# Shaping a minibinder against a WSC domain-containing protein

Let us begin with a tryptophan. It sat in a loop of our target, a WSC domain-containing protein from Tremellales, and both helices of a 64-residue minibinder leaned on it. The structures and binding outcomes you will see were all predicted, with no affinity measurements behind them.

The target sequence: MKASTLFVAAISAVGMVSASPVAENESTHQLEARETRSSQGWYSYGCYMDCYNGMNRFLPHVAYWNNPANDPDTCIAACQDAGYTYAGLQWGVQCFCGNSLNGSPPTASTDCFERCTGSADHAGAHCGGACRNNIWSAFEKPGH

The starting binder: QNKKMDELIEELAEEMKEIMKEIKELFQKVEKSKLSEEEKMQILNQLQVMYYEVEKILRILEEL

This is the structural model for those sequences.
Amino acid sequence: MKASTLFVAAISAVGMVSASPVAENESTHQLEARETRSSQGWYSYGCYMDCYNGMNRFLPHVAYWNNPANDPDTCIAACQDAGYTYAGLQWGVQCFCGNSLNGSPPTASTDCFERCTGSADHAGAHCGGACRNNIWSAFEKPGH
Amino acid sequence: QNKKMDELIEELAEEMKEIMKEIKELFQKVEKSKLSEEEKMQILNQLQVMYYEVEKILRILEEL
Repeated sequence: MKASTLFVAAISAVGMVSASPVAENESTHQLEARETRSSQGWYSYGCYMDCYNGMNRFLPHVAYWNNPANDPDTCIAACQDAGYTYAGLQWGVQCFCGNSLNGSPPTASTDCFERCTGSADHAGAHCGGACRNNIWSAFEKPGH
Repeated sequence: QNKKMDELIEELAEEMKEIMKEIKELFQKVEKSKLSEEEKMQILNQLQVMYYEVEKILRILEEL
């Protein structure tokens, strides 16, 4: 198998052989680099306040107070299954759901760096903080 | 700048961390209890607010 022949054959047989890593690598890099989408296709909104100005929960439905498997996909699945369009990860283990932000203000992203209890890899999974929701939504954030 | 003042601030910060740990432990006990969901909502929401308020004090102390 010659290098030049492999290159031509790889182009000609893109749909037939596993020797087309360039196209798949490009797609994989673009998906990982562009934006974090949940497995349900939900969008990351970032870090938002809870317990603010006397309000207990801006996302009013409690999916769970404590789930040792908590991560964005798990919380989003729980909220989607309950018929909601917004999910908030809080304090590492908590998941709250709602159908709007209800006026929750955004806050510094560093306020939401608590590790998800369901994540073996700490690098990309953020599960809010005490009174801080890491929010995801079925709808793309307005203005982008 | 005063060493006695810096030592006091550090002691207060450690006390705030201990309070936060105790609040989290109480939270877990209530969450696992046989209270109704409505009773849990009332208590757990307040415990989490208390934790957050103590955390704010800790952040102030850490910035001094």

That tryptophan was the target's W91. From helix 1, the binder's K24 and F27 touched it, and K24 also formed a salt bridge with target E114. From helix 2, the binder's Q48 and Y51 joined in. A second target tryptophan, W65, met binder F27, E31, M41 and L44.

Every mutation was in the binder. Each design was compared with the baseline, meaning the best design up to that point.

## 1. Asparagine at 48

We start with Q to N at position 48, where glutamine had hydrogen-bonded to target R57, Q90 and Q94. The design ranked worse. It had no reliable pose; perhaps the shorter amide reached those partners less easily.

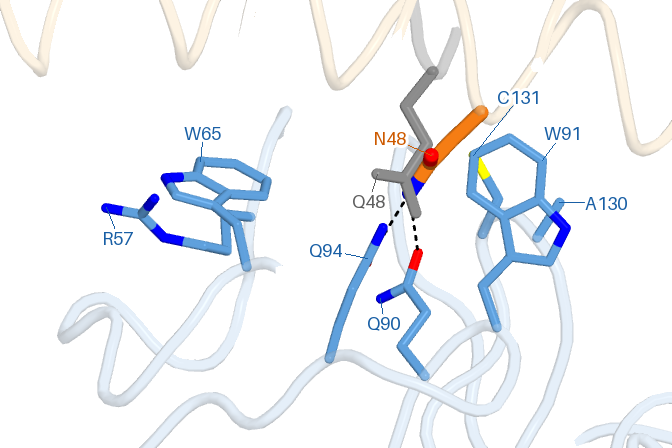
Q to N at position 48 near target R57, Q90 and Q94, with the old side chain gray, the new one orange and target residues blue. Each close-up shows one of several predicted models, with close polar atoms joined by dashes; the text goes by what most predictions agree on, which may be fewer bonds.

## 2. Methionine at 48

Next came Q to M at position 48, replacing the same hydrogen-bonding glutamine. The predicted effect was negative, and the binder could not be placed with confidence. Methionine has the length, but its nonpolar end probably suited this polar cluster poorly.

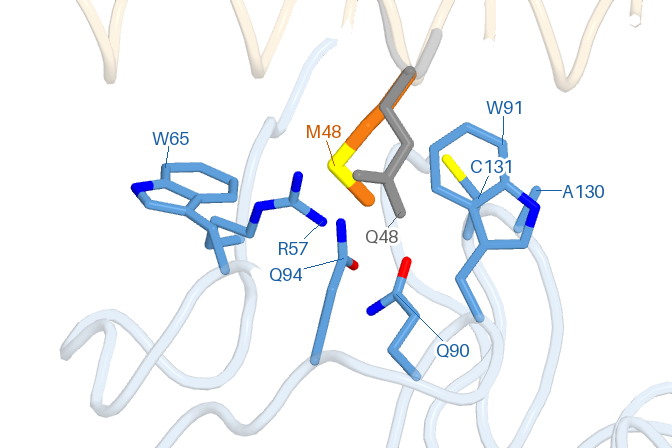
Q to M at position 48, overlaid on the earlier pose beside target R57, Q90 and Q94.

## 3. Lysine at 48

Q to K at position 48 put a positive charge where glutamine had met target R57. This design scored below the baseline. Its pose was uncertain, though repulsion from the arginine was a plausible cause.

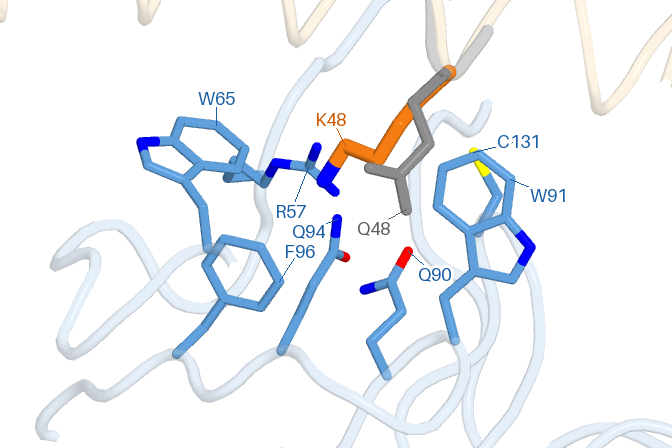
Q to K at position 48, overlaid on the earlier pose near target R57 and W91.

## 4. Glutamate at 48

Q to E at position 48 offered the same target partners, R57, Q90 and Q94, a negative charge. The design was predicted to bind better and became the baseline.

E48 formed a salt bridge with target R57, hydrogen-bonded to Q94 and the C131 backbone, and nestled against Q90, W91, A130 and C131. Elsewhere, binder E37 gained a hydrogen bond to target W65. Glutamate likely helped by keeping glutamine's reach while complementing the arginine's charge.

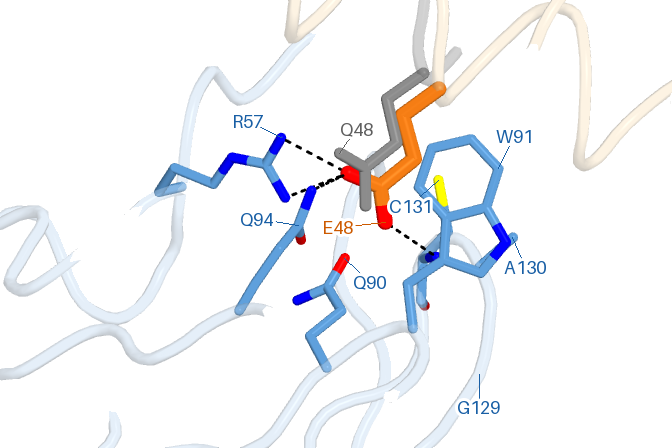
Q to E at position 48 among target R57, Q90, Q94 and C131.

## 5. Positions 20, 26, 48 and 51

Now consider M to K at position 20, L to I at 26, E to G at 48 and Y to H at 51. The first two had no lasting target contacts; E48 held the salt bridge, and Y51 lay against target W91 and A130. The combination ranked far worse, with no dependable pose. Glycine, which removes the carboxylate and loosens helices, was a reasonable suspect, but was not tested alone.

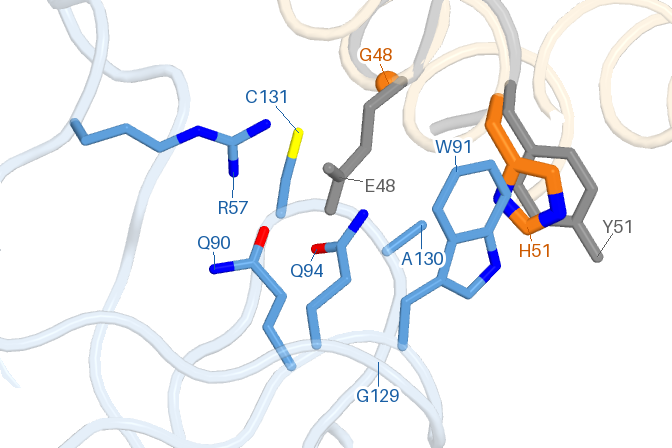
E to G at position 48 and Y to H at 51, overlaid on the earlier pose near target R57, W91 and A130.

## 6. Positions 27, 31, 51 and 55

This design combined F to M at position 27, E to D at 31, Y to M at 51 and E to P at 55. Both rings had touched target W91, while E31 met target W65 and N66, and E55 grazed target A130. The predicted effect was strongly negative. No convincing pose emerged; losing two aromatic rings or putting proline in helix 2 could each have contributed.

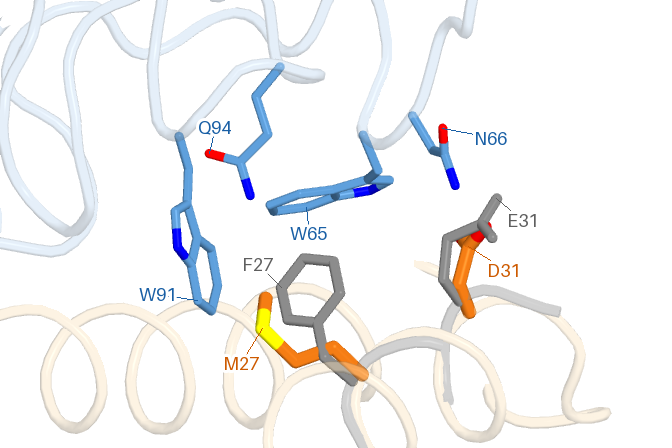
F to M at position 27 and E to D at 31, overlaid on the earlier pose by target W65, N66 and W91.

## 7. Arginine at 49

V to R at position 49 replaced a helix 2 valine resting on target C51. The design ranked about level, so the baseline stayed. Arginine kept the contact and added a hydrogen bond to the C51 backbone, a gain perhaps offset by the cost of ordering a flexible side chain.

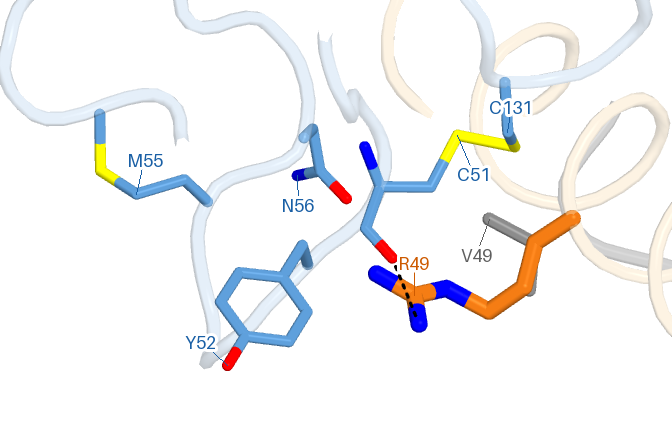
V to R at position 49 beside target C51, M55 and N56.

## 8. Positions 37, 48, 52 and 55

Here helix 2 took E to W at position 37, E to D at 48, Y to M at 52 and E to Y at 55. E37, E48 and Y52 had bonded to target W65, R57 and R132, respectively, and E55 had brushed target A130. These mutations were expected to reduce affinity sharply. Without a trustworthy pose, we can only suspect aspartate's shorter reach and the lost tyrosine contacts.

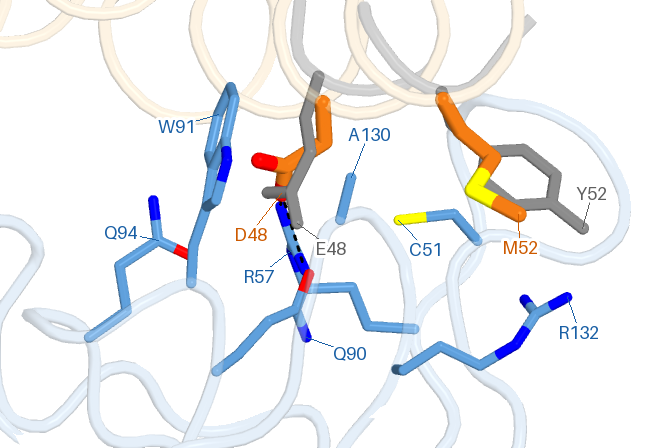
E to D at position 48 and Y to M at 52 near target R57, W91 and R132.

## 9. Positions 2, 41, 48 and 51

Take N to S at position 2, M to E at 41, E to Q at 48 and Y to H at 51. N2 had no regular partner; the others had met target W65, R57 and W91, respectively. The design scored far below the baseline.

E41 gained a salt bridge with target R57, but Q48 engaged neither that arginine nor the C131 backbone. H51 lost target A130, and binder E37 lost its hydrogen bond. Undoing the glutamate at 48 probably explained part of the drop.

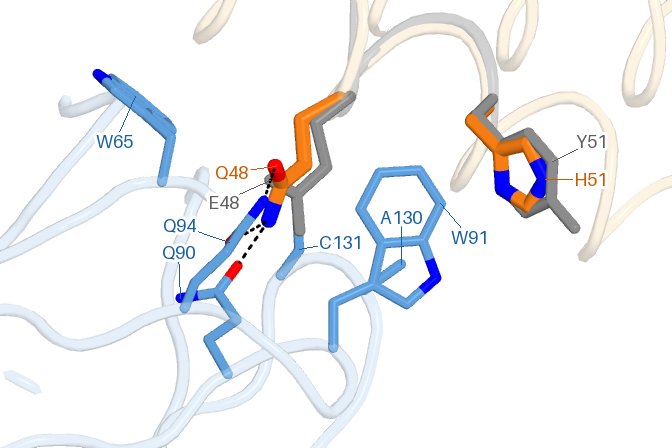
E to Q at position 48 and Y to H at 51 near target Q90, W91 and Q94, with the old binder overlaid on the new pose.

## 10. Positions 48, 51, 52 and 55

E to K at position 48 came with Y to F at 51, Y to I at 52 and E to V at 55. This stretch had faced target R57, W91, A130, C131 and R132. The design was predicted to bind far worse, and its placement was unresolved. Charge reversal beside R57 may have contributed, consistent with design 3.

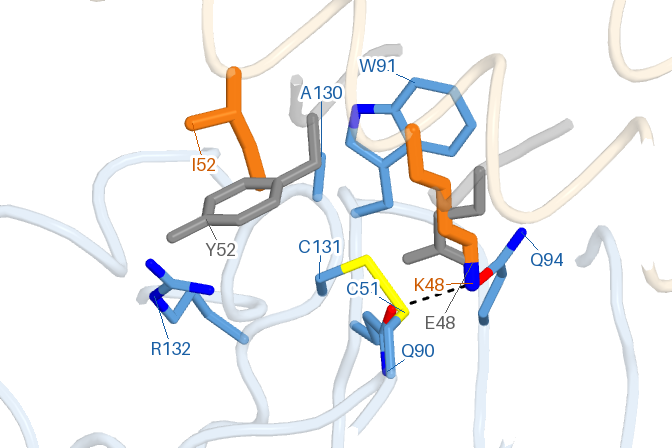
E to K at position 48 and Y to I at 52 near target W91, C131 and R132.

## 11. Positions 2, 31, 44 and 48

Then came N to S at position 2, E to S at 31, L to F at 44 and E to N at 48. N2 lacked stable contacts, E31 and L44 touched target W65, and E48 paired with target R57. It ranked far worse.

S31 hydrogen-bonded to target N66, F44 met W65, and N48 bonded to Q90 and Q94. The R57 salt bridge and binder E37's hydrogen bond were gone, however, suggesting that a neutral amide at 48 was a poor substitute.

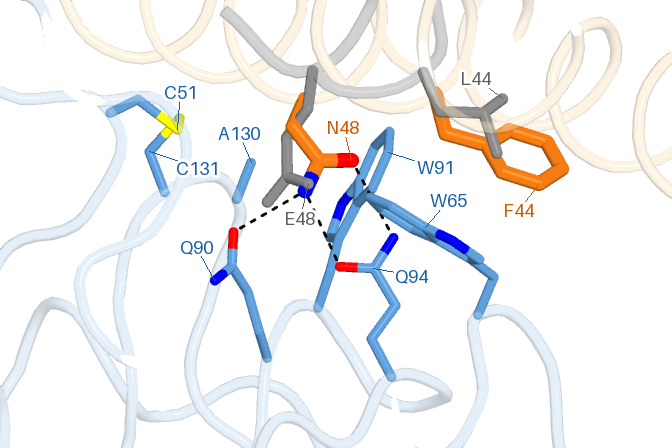
E to N at position 48 and L to F at 44 beside target W65, Q90 and Q94.

## 12. Positions 28, 41, 44 and 45

Look next at Q to M at position 28, M to E at 41, L to F at 44 and N to V at 45. Q28 had no consistent contact, M41 and L44 touched target W65, and N45 met target N56 and hydrogen-bonded to R57. This design scored above the baseline, and all four mutations were carried forward.

M28 reached target N66, E41 and F44 stayed on W65, and V45 sat against C51 and N56. Binder I23 and F27 picked up target W91 and V93, respectively, although some contacts with target W65 and C131 lapsed. Broader nonpolar packing was a plausible explanation, but no single mutation could take the credit.

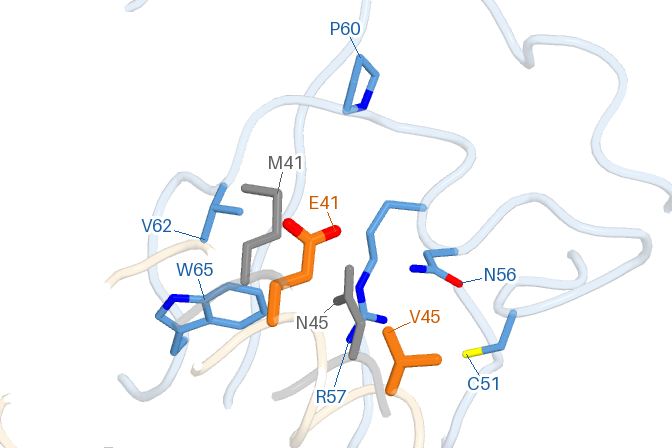
N to V at position 45 and M to E at 41 near target C51, N56, R57 and W65.

## 13. Glutamate at 51

Y to E at position 51 replaced the ring lying on target W91 and A130. It was expected to reduce affinity. Glutamate kept both contacts and even hydrogen-bonded to W91, but sat near target E114, where like charges probably repelled. Among other shifts, binder R59 lost its salt bridge to target D111.

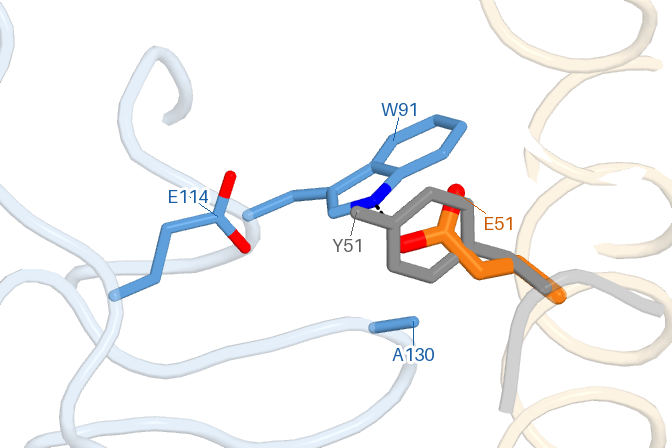
Y to E at position 51 beside target W91, E114 and A130.

## 14. Arginine at 49 in a different background

V to R at position 49 returned, with valine now only skimming target C51 and C131. The predicted effect was roughly neutral, and valine stayed. Arginine again bonded to the C51 backbone, so an extra hydrogen bond did not guarantee a gain.

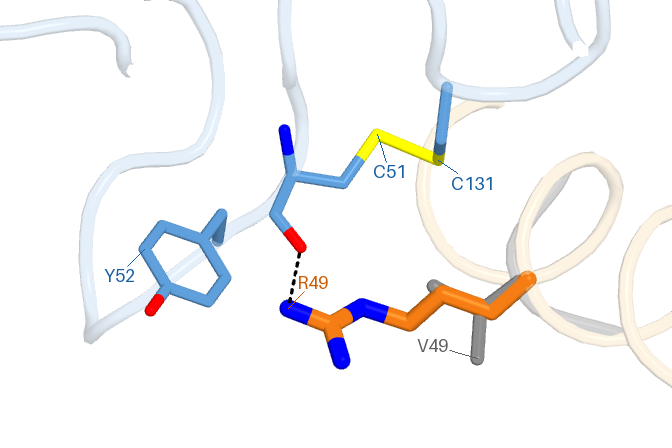
V to R at position 49 near target C51, Y52 and C131.

## 15. Serine at 48

What about E to S at position 48, where glutamate linked target R57 and the C131 backbone? The design scored far below the baseline. Serine retained only target W91, and binder F27 lost its own contact with that tryptophan. This single mutation isolated the importance of position 48, which apparently needed both length and charge.

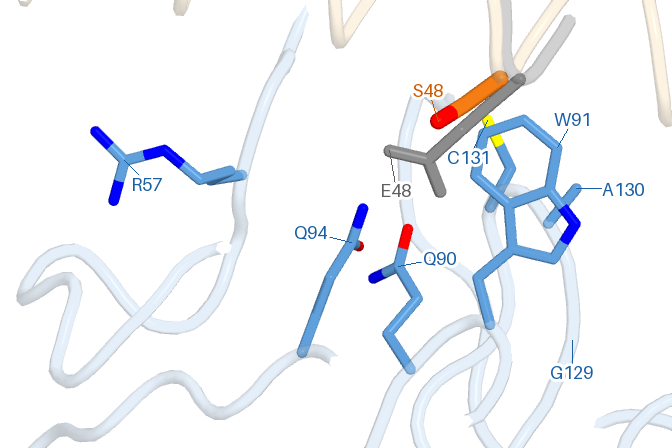
E to S at position 48 among target R57, W91 and C131.

## 16. Positions 37, 41, 48 and 59

This design joined E to Y at position 37, E to Y at 41, E to W at 48 and R to K at 59. The first two had contacted target W65; the others had formed salt bridges with target R57 and D111. It was predicted to bind much worse. No firm pose was found, possibly because bulky rings crowded the interface while removing its negative charges.

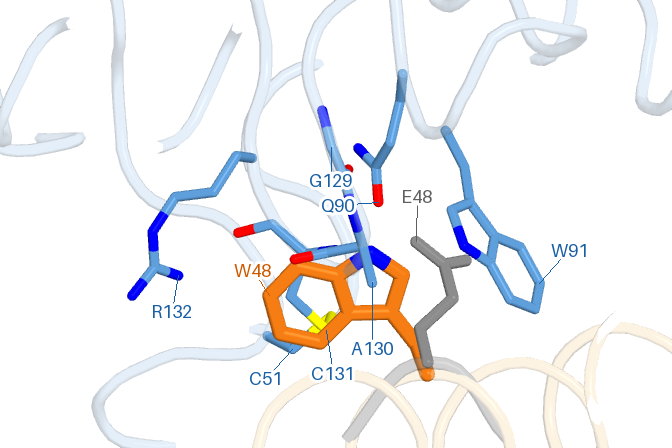
E to W at position 48, overlaid on the earlier pose near target Q90, W91 and C131.

## 17. Positions 31, 37, 49 and 51

Now take E to L at position 31, E to N at 37, V to R at 49 and Y to H at 51. E31 had touched target N66, E37 had hydrogen-bonded to W65, V49 had grazed C51, and Y51 had covered W91 and A130. The predicted effect was positive, and this set became the baseline.

L31 and N37 both rested against target W65, joined by binder F27 and K40. R49 bonded to the target's C51 backbone, and H51 kept tyrosine's partners. Fuller enclosure of W65 may have mattered, since R49 alone had been neutral, but the contributions were not separated.

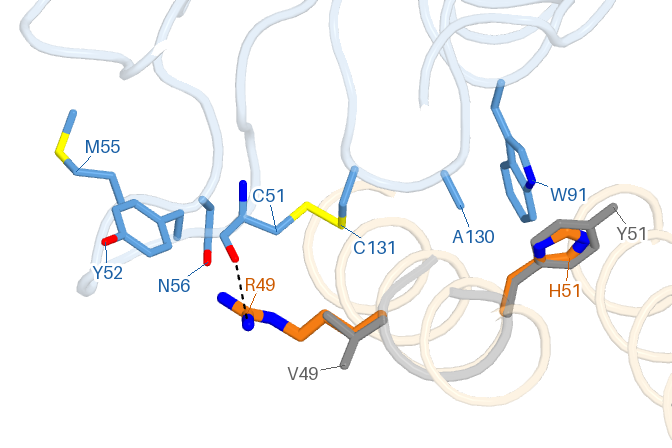
V to R at position 49 and Y to H at 51 near target C51, W91 and A130.

## 18. Positions 28, 41, 47 and 48

M to L at position 28 accompanied E to R at 41, L to R at 47 and E to K at 48. M28 and L47 had lightly touched target N66 and W91, respectively, and both glutamates had paired with target R57. The design ranked far worse and lacked a reliable pose. Gathering positive charges near that arginine probably turned attraction into repulsion.

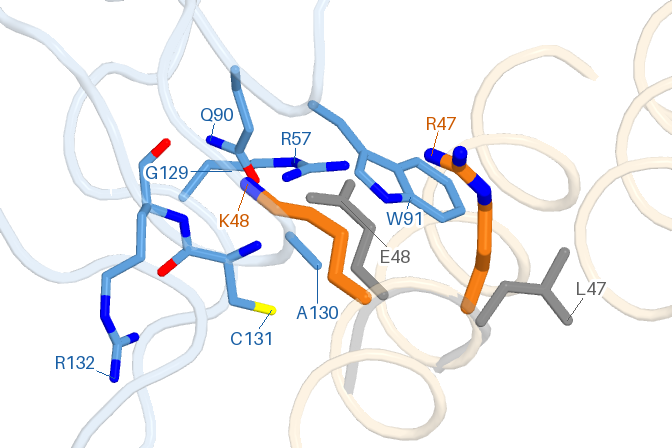
E to K at position 48 and L to R at 47, overlaid on the earlier pose near target R57 and W91.

## What this target wanted

The best overall was design 17, which also carried the mutations of designs 4 and 12. It was predicted to bind far better than the start.

Its sequence: QNKKMDELIEELAEEMKEIMKEIKELFMKVLKSKLSNEEKEQIFVQLERMHYEVEKILRILEEL

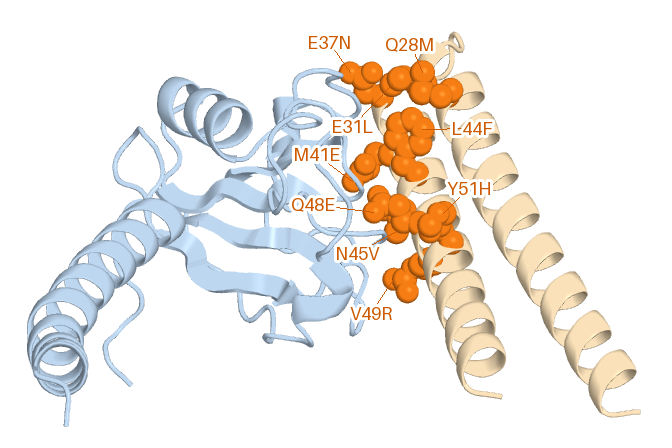
The final complex, with the target pale blue, the binder pale orange and side chains that differ from the start as orange spheres.

So what should you take home? Above all, the predictions favored glutamate at binder position 48, reaching target R57 and the C131 backbone. In the best design, binder E41 paired with that arginine too.

They also favored designs that surrounded both target tryptophans. Binder I23, K24, F27 and a ring at 51, tyrosine or histidine, covered W91, while nonpolar F27, L31 and F44 helped enclose W65. Most of these were judged only in combination, or never varied. Around them, binder K24 and R59 supplied positive charges for target E114 and D111, and binder Y52 hydrogen-bonded to target D111 and R132. Position 49 accepted valine or arginine.

The predictions argued against short, neutral or positive side chains at 48, and against a negative charge at 51, beside the target's E114.